The surface this nanobody covers is mainly the N-terminal tip and first helix of a bacterial tRNA-specific adenosine deaminase, a mix of greasy and polar side chains beside a strand.

Target: MDHKYFLQLAIEQAKKALDLQEVPVGAIIVHNKIIIGSGFNQKEQLKSPTAHAEIIAIKQASENRKDWRLTDCILYSTLEPCPMCAGAILQARIPTIVYGALDKRWGGCGTVVNLLDTNLFNHNVNSIYLKNNECEQLLKNFFKALRQS

Starting nanobody: EVQLVESGGGLVQPGGSLRLSCAASGRTISTNPVGWYRQAPGKGRELVAGIAGSSGYTGYADSVKGRFTISRDNAKNTLYLQMNSLRPEDTAVYYCAFEGVVSGGYGGGQADYWGQGTLVTVSS

A model of the two together, with the target as the first chain:
Amino acid sequence: MDHKYFLQLAIEQAKKALDLQEVPVGAIIVHNKIIIGSGFNQKEQLKSPTAHAEIIAIKQASENRKDWRLTDCILYSTLEPCPMCAGAILQARIPTIVYGALDKRWGGCGTVVNLLDTNLFNHNVNSIYLKNNECEQLLKNFFKALRQS
Amino acid sequence: EVQLVESGGGLVQPGGSLRLSCAASGRTISTNPVGWYRQAPGKGRELVAGIAGSSGYTGYADSVKGRFTISRDNAKNTLYLQMNSLRPEDTAVYYCAFEGVVSGGYGGGQADYWGQGTLVTVSS
Repeated sequence: MDHKYFLQLAIEQAKKALDLQEVPVGAIIVHNKIIIGSGFNQKEQLKSPTAHAEIIAIKQASENRKDWRLTDCILYSTLEPCPMCAGAILQARIPTIVYGALDKRWGGCGTVVNLLDTNLFNHNVNSIYLKNNECEQLLKNFFKALRQS
Repeated sequence: EVQLVESGGGLVQPGGSLRLSCAASGRTISTNPVGWYRQAPGKGRELVAGIAGSSGYTGYADSVKGRFTISRDNAKNTLYLQMNSLRPEDTAVYYCAFEGVVSGGYGGGQADYWGQGTLVTVSS
């Protein structure tokens, strides 16, 4: 299994957000090629500014593991994590992240700010940008439709 | 209720072939990621092959690439695994499962979505 396969599974989560008219961001957490957490953006549904796909996926994975530490996991996100989610990734000790689209407004993993810089904190994160046209197109189509309504 | 019933396992010689089937009910395989897992004696379960939901994108473990082919029949809600060039290390119980966590299911909930599996034995 490669990163492209698991990124497709995160895209399936993003489509659930789209079905609820949420910004279409999806995330999964994988341990030994098994999904142990998943999430999609639910800010509007849950009335919560922290209900990002990544936060929900991390919470599910931690509950599944019965451990806050995700030290041998990979997080896949359809969109570059924001500073809040980058902080959550660090706190969870996740060693590797993969994301499919850059976030020009809120990107916390290198685009606007890089909270994962190896010189900042006591935990190194291998950050992989795996450009994916579907991740980008879901977001573009969502915001285009929102402007036209 | 979600049910997954595996079939098609058996005893084969090295280099042989088998085709596994997984009949699903209660959830659609065309829109939900689904995969084949295996568990060899004394080992944990591992993902062998998967199909992403609506996209149909397929993925394979490195140990089976080029030998195994995952496919589905959406009209029958059935998942298949064509296994060619079988090796003794492919001996395991094979399970199908929907990938990911069912909404609201944690901990032991994943066990509720596993079938009994189908045994594949590769031995001369």

Numbering runs sequentially along each chain, without an antibody scheme. All structures and binding outcomes here are model predictions, not measurements.

At the start, CDR1's Pro33 rests on target Leu9 and Glu12. In CDR2, Ser54 hydrogen-bonds to target Glu12 and Lys15, Ser55 bonds to target Gln8, and Tyr57 lies along the helix. CDR3's Glu99 bonds to target Tyr5. Each variant is built on the working design, the best so far, and compared with it.

## Variant 1: V101D/Q110K

The V101D/Q110K variant should bind more tightly than the starting design. In CDR3, Val101 only grazed the target around Ile36 and Gln60, and Gln110 around Ile35. The binder settles differently, but neither new residue keeps a contact, so the gain has no obvious explanation. Both replacements carry forward.

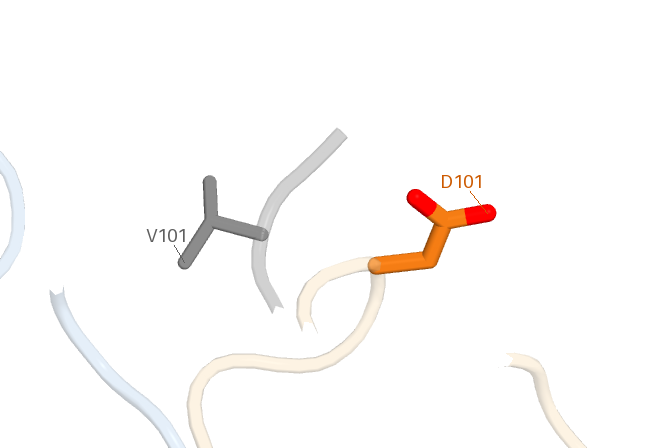
V101D with the old binder laid onto the new pose, old side chain gray and new orange; target residues, blue in these close-ups, are too distant to appear. In every panel, a dashed line is a polar contact in that particular model; the text follows the consensus of the predictions, so the two can differ.

## Variant 2: E99L/S103T

With E99L/S103T, the complex is predicted to form far less readily. The model cannot place the binder reliably. Leucine cannot supply Glu99's hydrogen bond to target Tyr5, a plausible cause, though branching at CDR3's Ser103, which skimmed target Ile35 and Ile36, could also hurt.

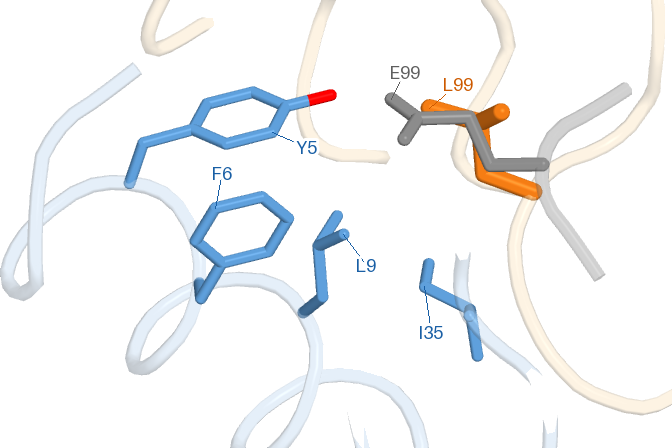
E99L with target Tyr5, Phe6, Leu9 and Ile35.

## Variant 3: G59S/D112N

For G59S/D112N, predicted binding stays about level. CDR2's Ser59 fits against target Met1 and Tyr5, which glycine only brushed, while CDR3 position 112 stays unengaged. Binder Tyr57 gains a hydrogen bond to target Asp2, but Ser54 loses its bonds to target Glu12, so the changes may cancel. The working design stands.

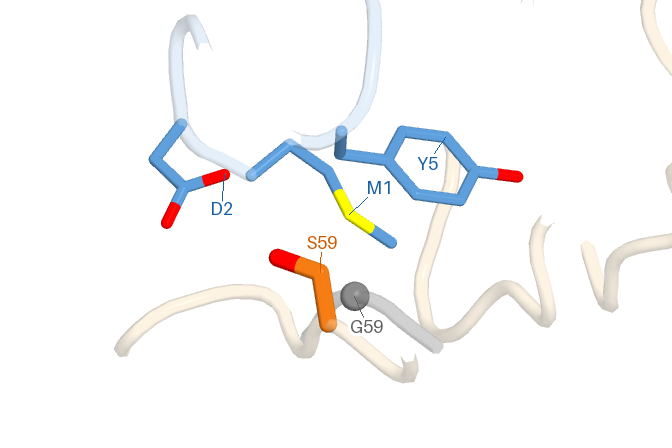
G59S with target Met1, Asp2 and Tyr5.

## Variant 4: V34S/G108E

When V34S/G108E is introduced, predicted binding is greatly weakened. CDR1's Val34 and CDR3's Gly108 lay lightly against target Tyr5 and Asn64, respectively, and no dependable complex emerges. Those faint contacts explain little; perhaps valine supports the fold or glycine permits a needed bend.

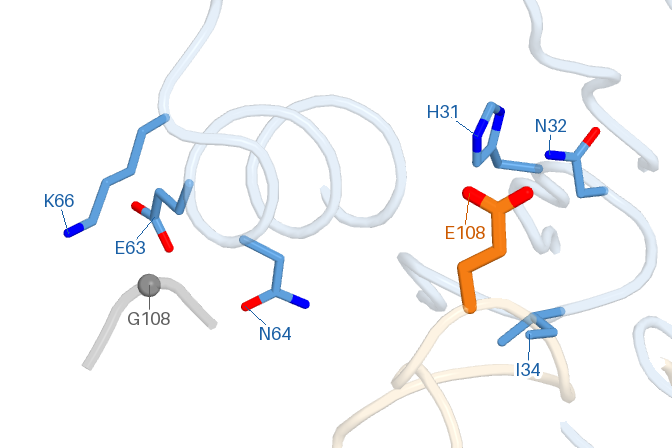
G108E laid onto the earlier pose, with target residues including Glu63, Asn64 and Lys66.

## Variant 5: Y106K/D112N

In the Y106K/D112N variant, modelled recognition of the target improves. CDR3 gives up Tyr106's packing against target Asn64 and Arg65, and the lysine merely skims target Gln42 and Leu46. With the binder repositioned, Asn112 hydrogen-bonds to the backbone of target Ile35, something an amide can do as donor or acceptor. Binder Asn32 also bonds to target Lys16.

D112N made no contact in variant 3, so its role seems to depend on context. The pair joins the working design.

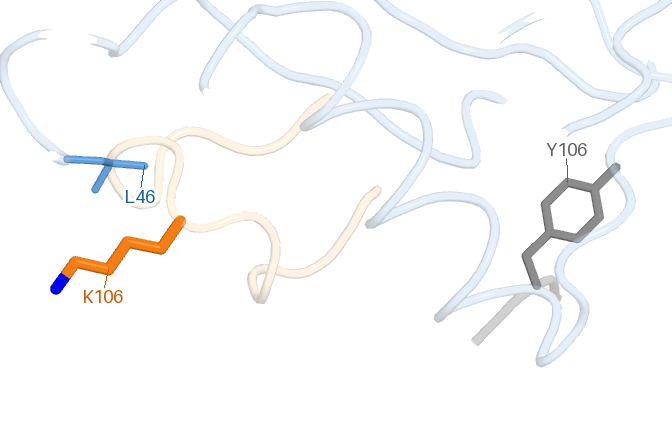
Y106K with target Leu46, the old binder laid onto the new pose.

## Variant 6: S54G/G107D

The S54G/G107D variant should bind much less tightly. Glycine lacks the hydroxyl that suited Ser54 to target Glu12 and Lys15, and the position disengages. The binder moves, and neighboring Ser55 loses target Gln8. CDR3 position 107 has no lasting contact either way, so losing the serine is the likelier cause.

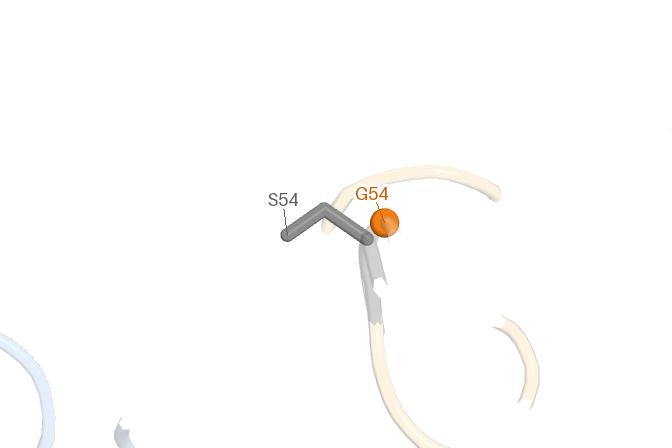
S54G with the old binder laid onto the new pose and no target residue near enough to draw.

## Variant 7: G100N/D101L

If the binder takes G100N/D101L, the complex is expected to form less readily. In CDR3, Asn100 grazes the target much as glycine did. Asp101 had by now acquired backbone hydrogen bonds to target Gln13 and Ser38, plus a bond to Gln60. Leu101 keeps none, suggesting that a greasy side chain suits this polar patch poorly.

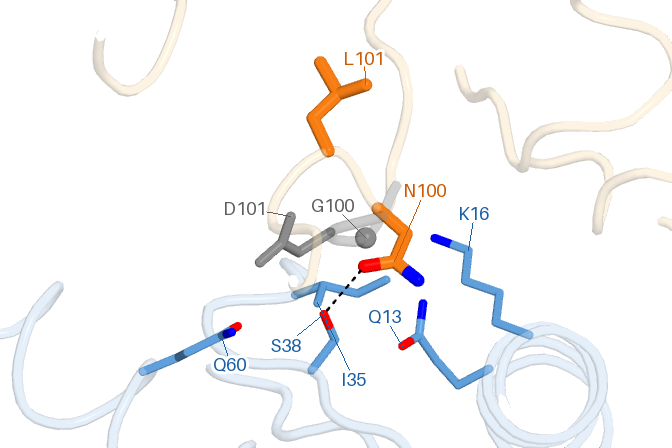
G100N/D101L with target Gln13, Lys16, Ile35, Ser38 and Gln60.

## Variant 8: G50L/G109R

For G50L/G109R, predicted binding goes sharply down. CDR2's Gly50 sat just touching target Met1 and Tyr5, and CDR3's Gly109 brushed target Gln60. The model finds no convincing placement, possibly because one or both sites lack room for a large side chain.

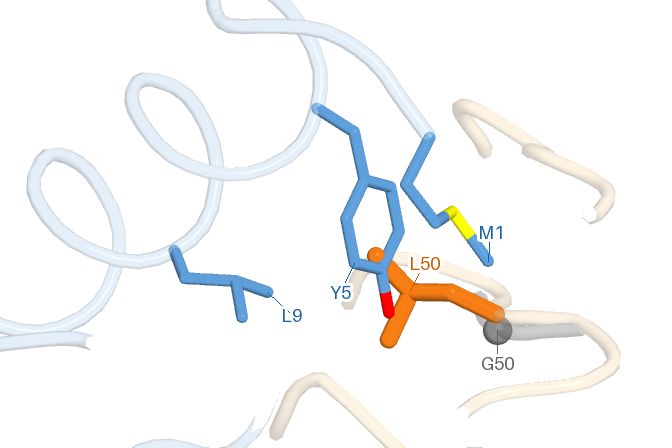
G50L laid onto the earlier pose, with target Met1, Tyr5 and Leu9.

## Variant 9: S54N/A111S

Introducing S54N/A111S greatly weakens predicted binding. Asn54 only brushes target Glu12, so polarity alone does not reproduce serine's hydrogen bonds. In CDR3, Ala111's methyl nestled against target Ile35 and Ile36, and the more polar serine loses that contact. Either loss could be responsible.

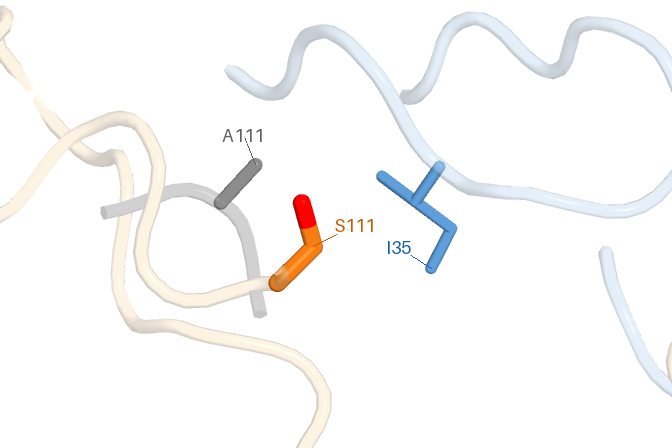
A111S with target Ile35, the old binder laid onto the new pose.

## Variant 10: S55K/A111P

In the S55K/A111P variant, recognition is predicted to be far poorer. The long Lys55 drops serine's bond to target Gln8, and Pro111, which constrains the backbone, leaves the target isoleucines. The reoriented binder gains salt bridges from Asp62 to target Lys33 and Asp101 to target Lys16, apparently without making up the loss.

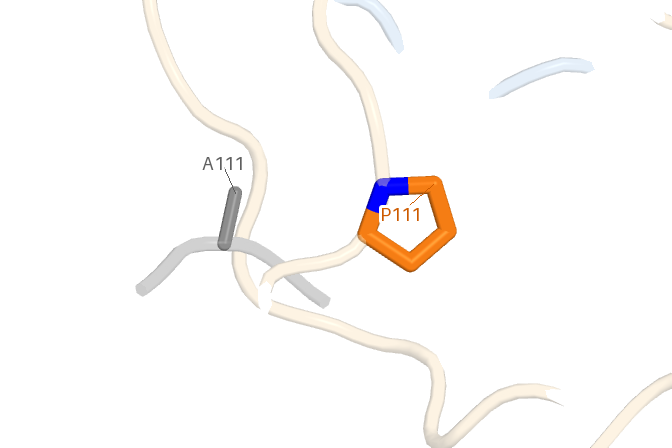
A111P with the old binder laid onto the new pose and no target residue close enough to show.

## Variant 11: G59S/G100E

The G59S/G100E variant should bind more tightly. Where both glycines made only glancing contact, Ser59 now lies against target Met1 and Tyr5 and hydrogen-bonds to the backbone of Asp2, while Glu100 forms a salt bridge with target Lys16.

As the binder adjusts, Tyr57 trades target Gln8 for Asp2, and Asn32 releases target Lys16. Glutamate's reach and charge plausibly make it a better partner for that lysine, but neither replacement is tested alone. Both are kept.

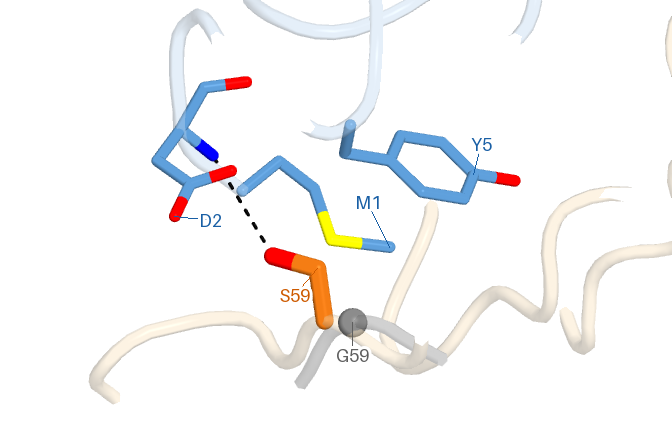
G59S beside target Met1, Asp2 and Tyr5.

## Variant 12: S59G/G109A

With S59G/G109A, the modelled complex forms less readily. Restoring glycine removes Ser59's packing and its bond to the target Asp2 backbone, and binder Tyr57 stops leaning on Asp2. Position 109 stays out of contact. This supports a role for the serine, although alanine could also be affecting the loop.

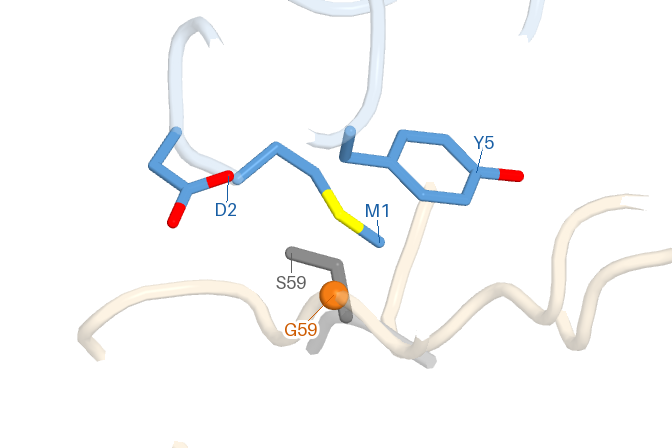
S59G with target Met1, Asp2 and Tyr5.

## Variant 13: G50P/E99F

For G50P/E99F, predicted binding falls steeply. Pro50 presses against target Tyr5, while Phe99 abandons glutamate's bond to that tyrosine and its contact with target Leu9, landing on target Ile35. The binder is displaced, and Pro33 and Ala52 lose target Glu12 and Gln8, respectively. The new hydrophobic contacts seem to cost it its fit along the helix.

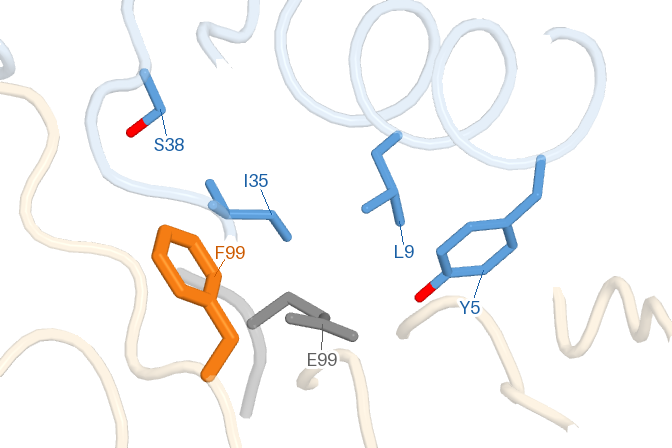
E99F with target Tyr5, Leu9, Ile35 and Ser38.

## Variant 14: P33F/S54K

When P33F/S54K is introduced, binding is expected to be much weaker. No trustworthy arrangement is found. Compact Pro33 fitted against target Leu9 and Glu12, and Ser54 made a backbone hydrogen bond to that glutamate. Lysine might look complementary to it, but both replacements add bulk where space is probably limited.

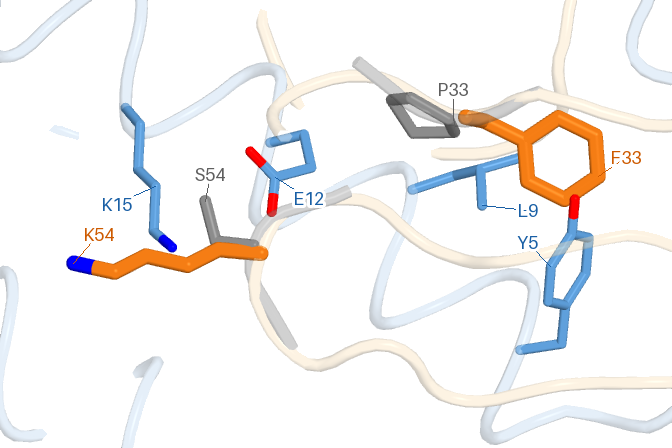
P33F/S54K laid onto the earlier pose, with target Tyr5, Leu9, Glu12 and Lys15.

## Variant 15: T31K/G50I

In the T31K/G50I variant, predicted recognition is far poorer. The model again cannot settle on a complex. CDR1's Thr31 only grazed target Glu12, and isoleucine may crowd target Met1 and Tyr5. Every replacement of Gly50 accompanies a large drop, though always with a second change.

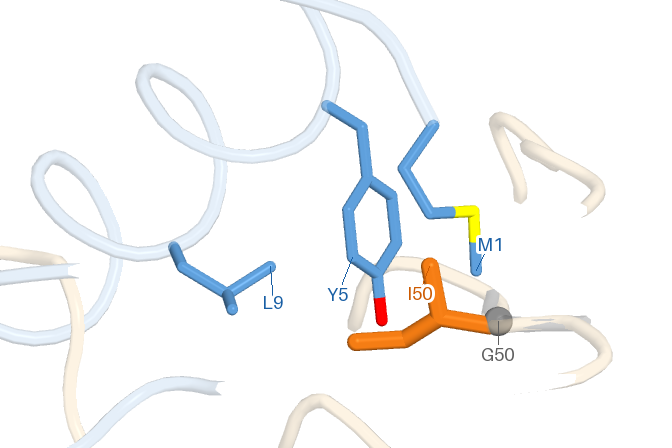
G50I laid onto the earlier pose, with target Met1, Tyr5 and Leu9.

## What this target wants

The best design is variant 11, carrying G59S/G100E/D101 from V101D/Y106K/Q110K/D112N. It is predicted to bind far better than the start, with a confidently modelled interface.

Final nanobody: EVQLVESGGGLVQPGGSLRLSCAASGRTISTNPVGWYRQAPGKGRELVAGIAGSSGYTSYADSVKGRFTISRDNAKNTLYLQMNSLRPEDTAVYYCAFEEDVSGGKGGGKANYWGQGTLVTVSS

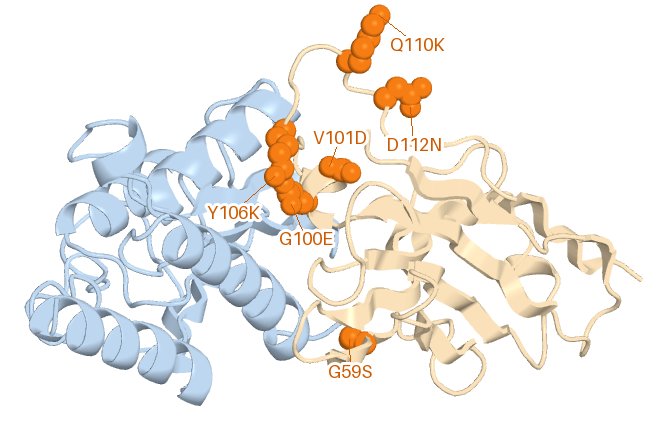
The final complex, target pale blue and binder pale orange, with side chains that differ from the start as orange spheres.

Along the target's helix, the predictions favor compact binder residues: Pro33 against Leu9 and Glu12, Ala52 and Ser55 at Gln8, Ser54 at Glu12, and glycine at position 50. The target's N-terminal tip takes packing and hydrogen bonds from binder Tyr57 and Ser59, helped by framework Leu47 and the Tyr60 backbone.

In CDR3, they favor acidic side chains, with Glu99 bonding to target Tyr5 and Glu100 pairing with target Lys16. Binder Val102 and framework Tyr37 cover target Ile35 and Ile34, respectively, while Ser103 lies along that strand and bonds to target Ser38, Gln60 and Asn64. Binder Lys106 ends up near target Lys16, a possible repulsion.

The predictions argue against bulk at binder positions 33, 50, 54 and 55, giving up Ser54, and hydrophobic replacements at 99 or 101. Since every variant changes a pair of residues, each single-position preference remains an inference.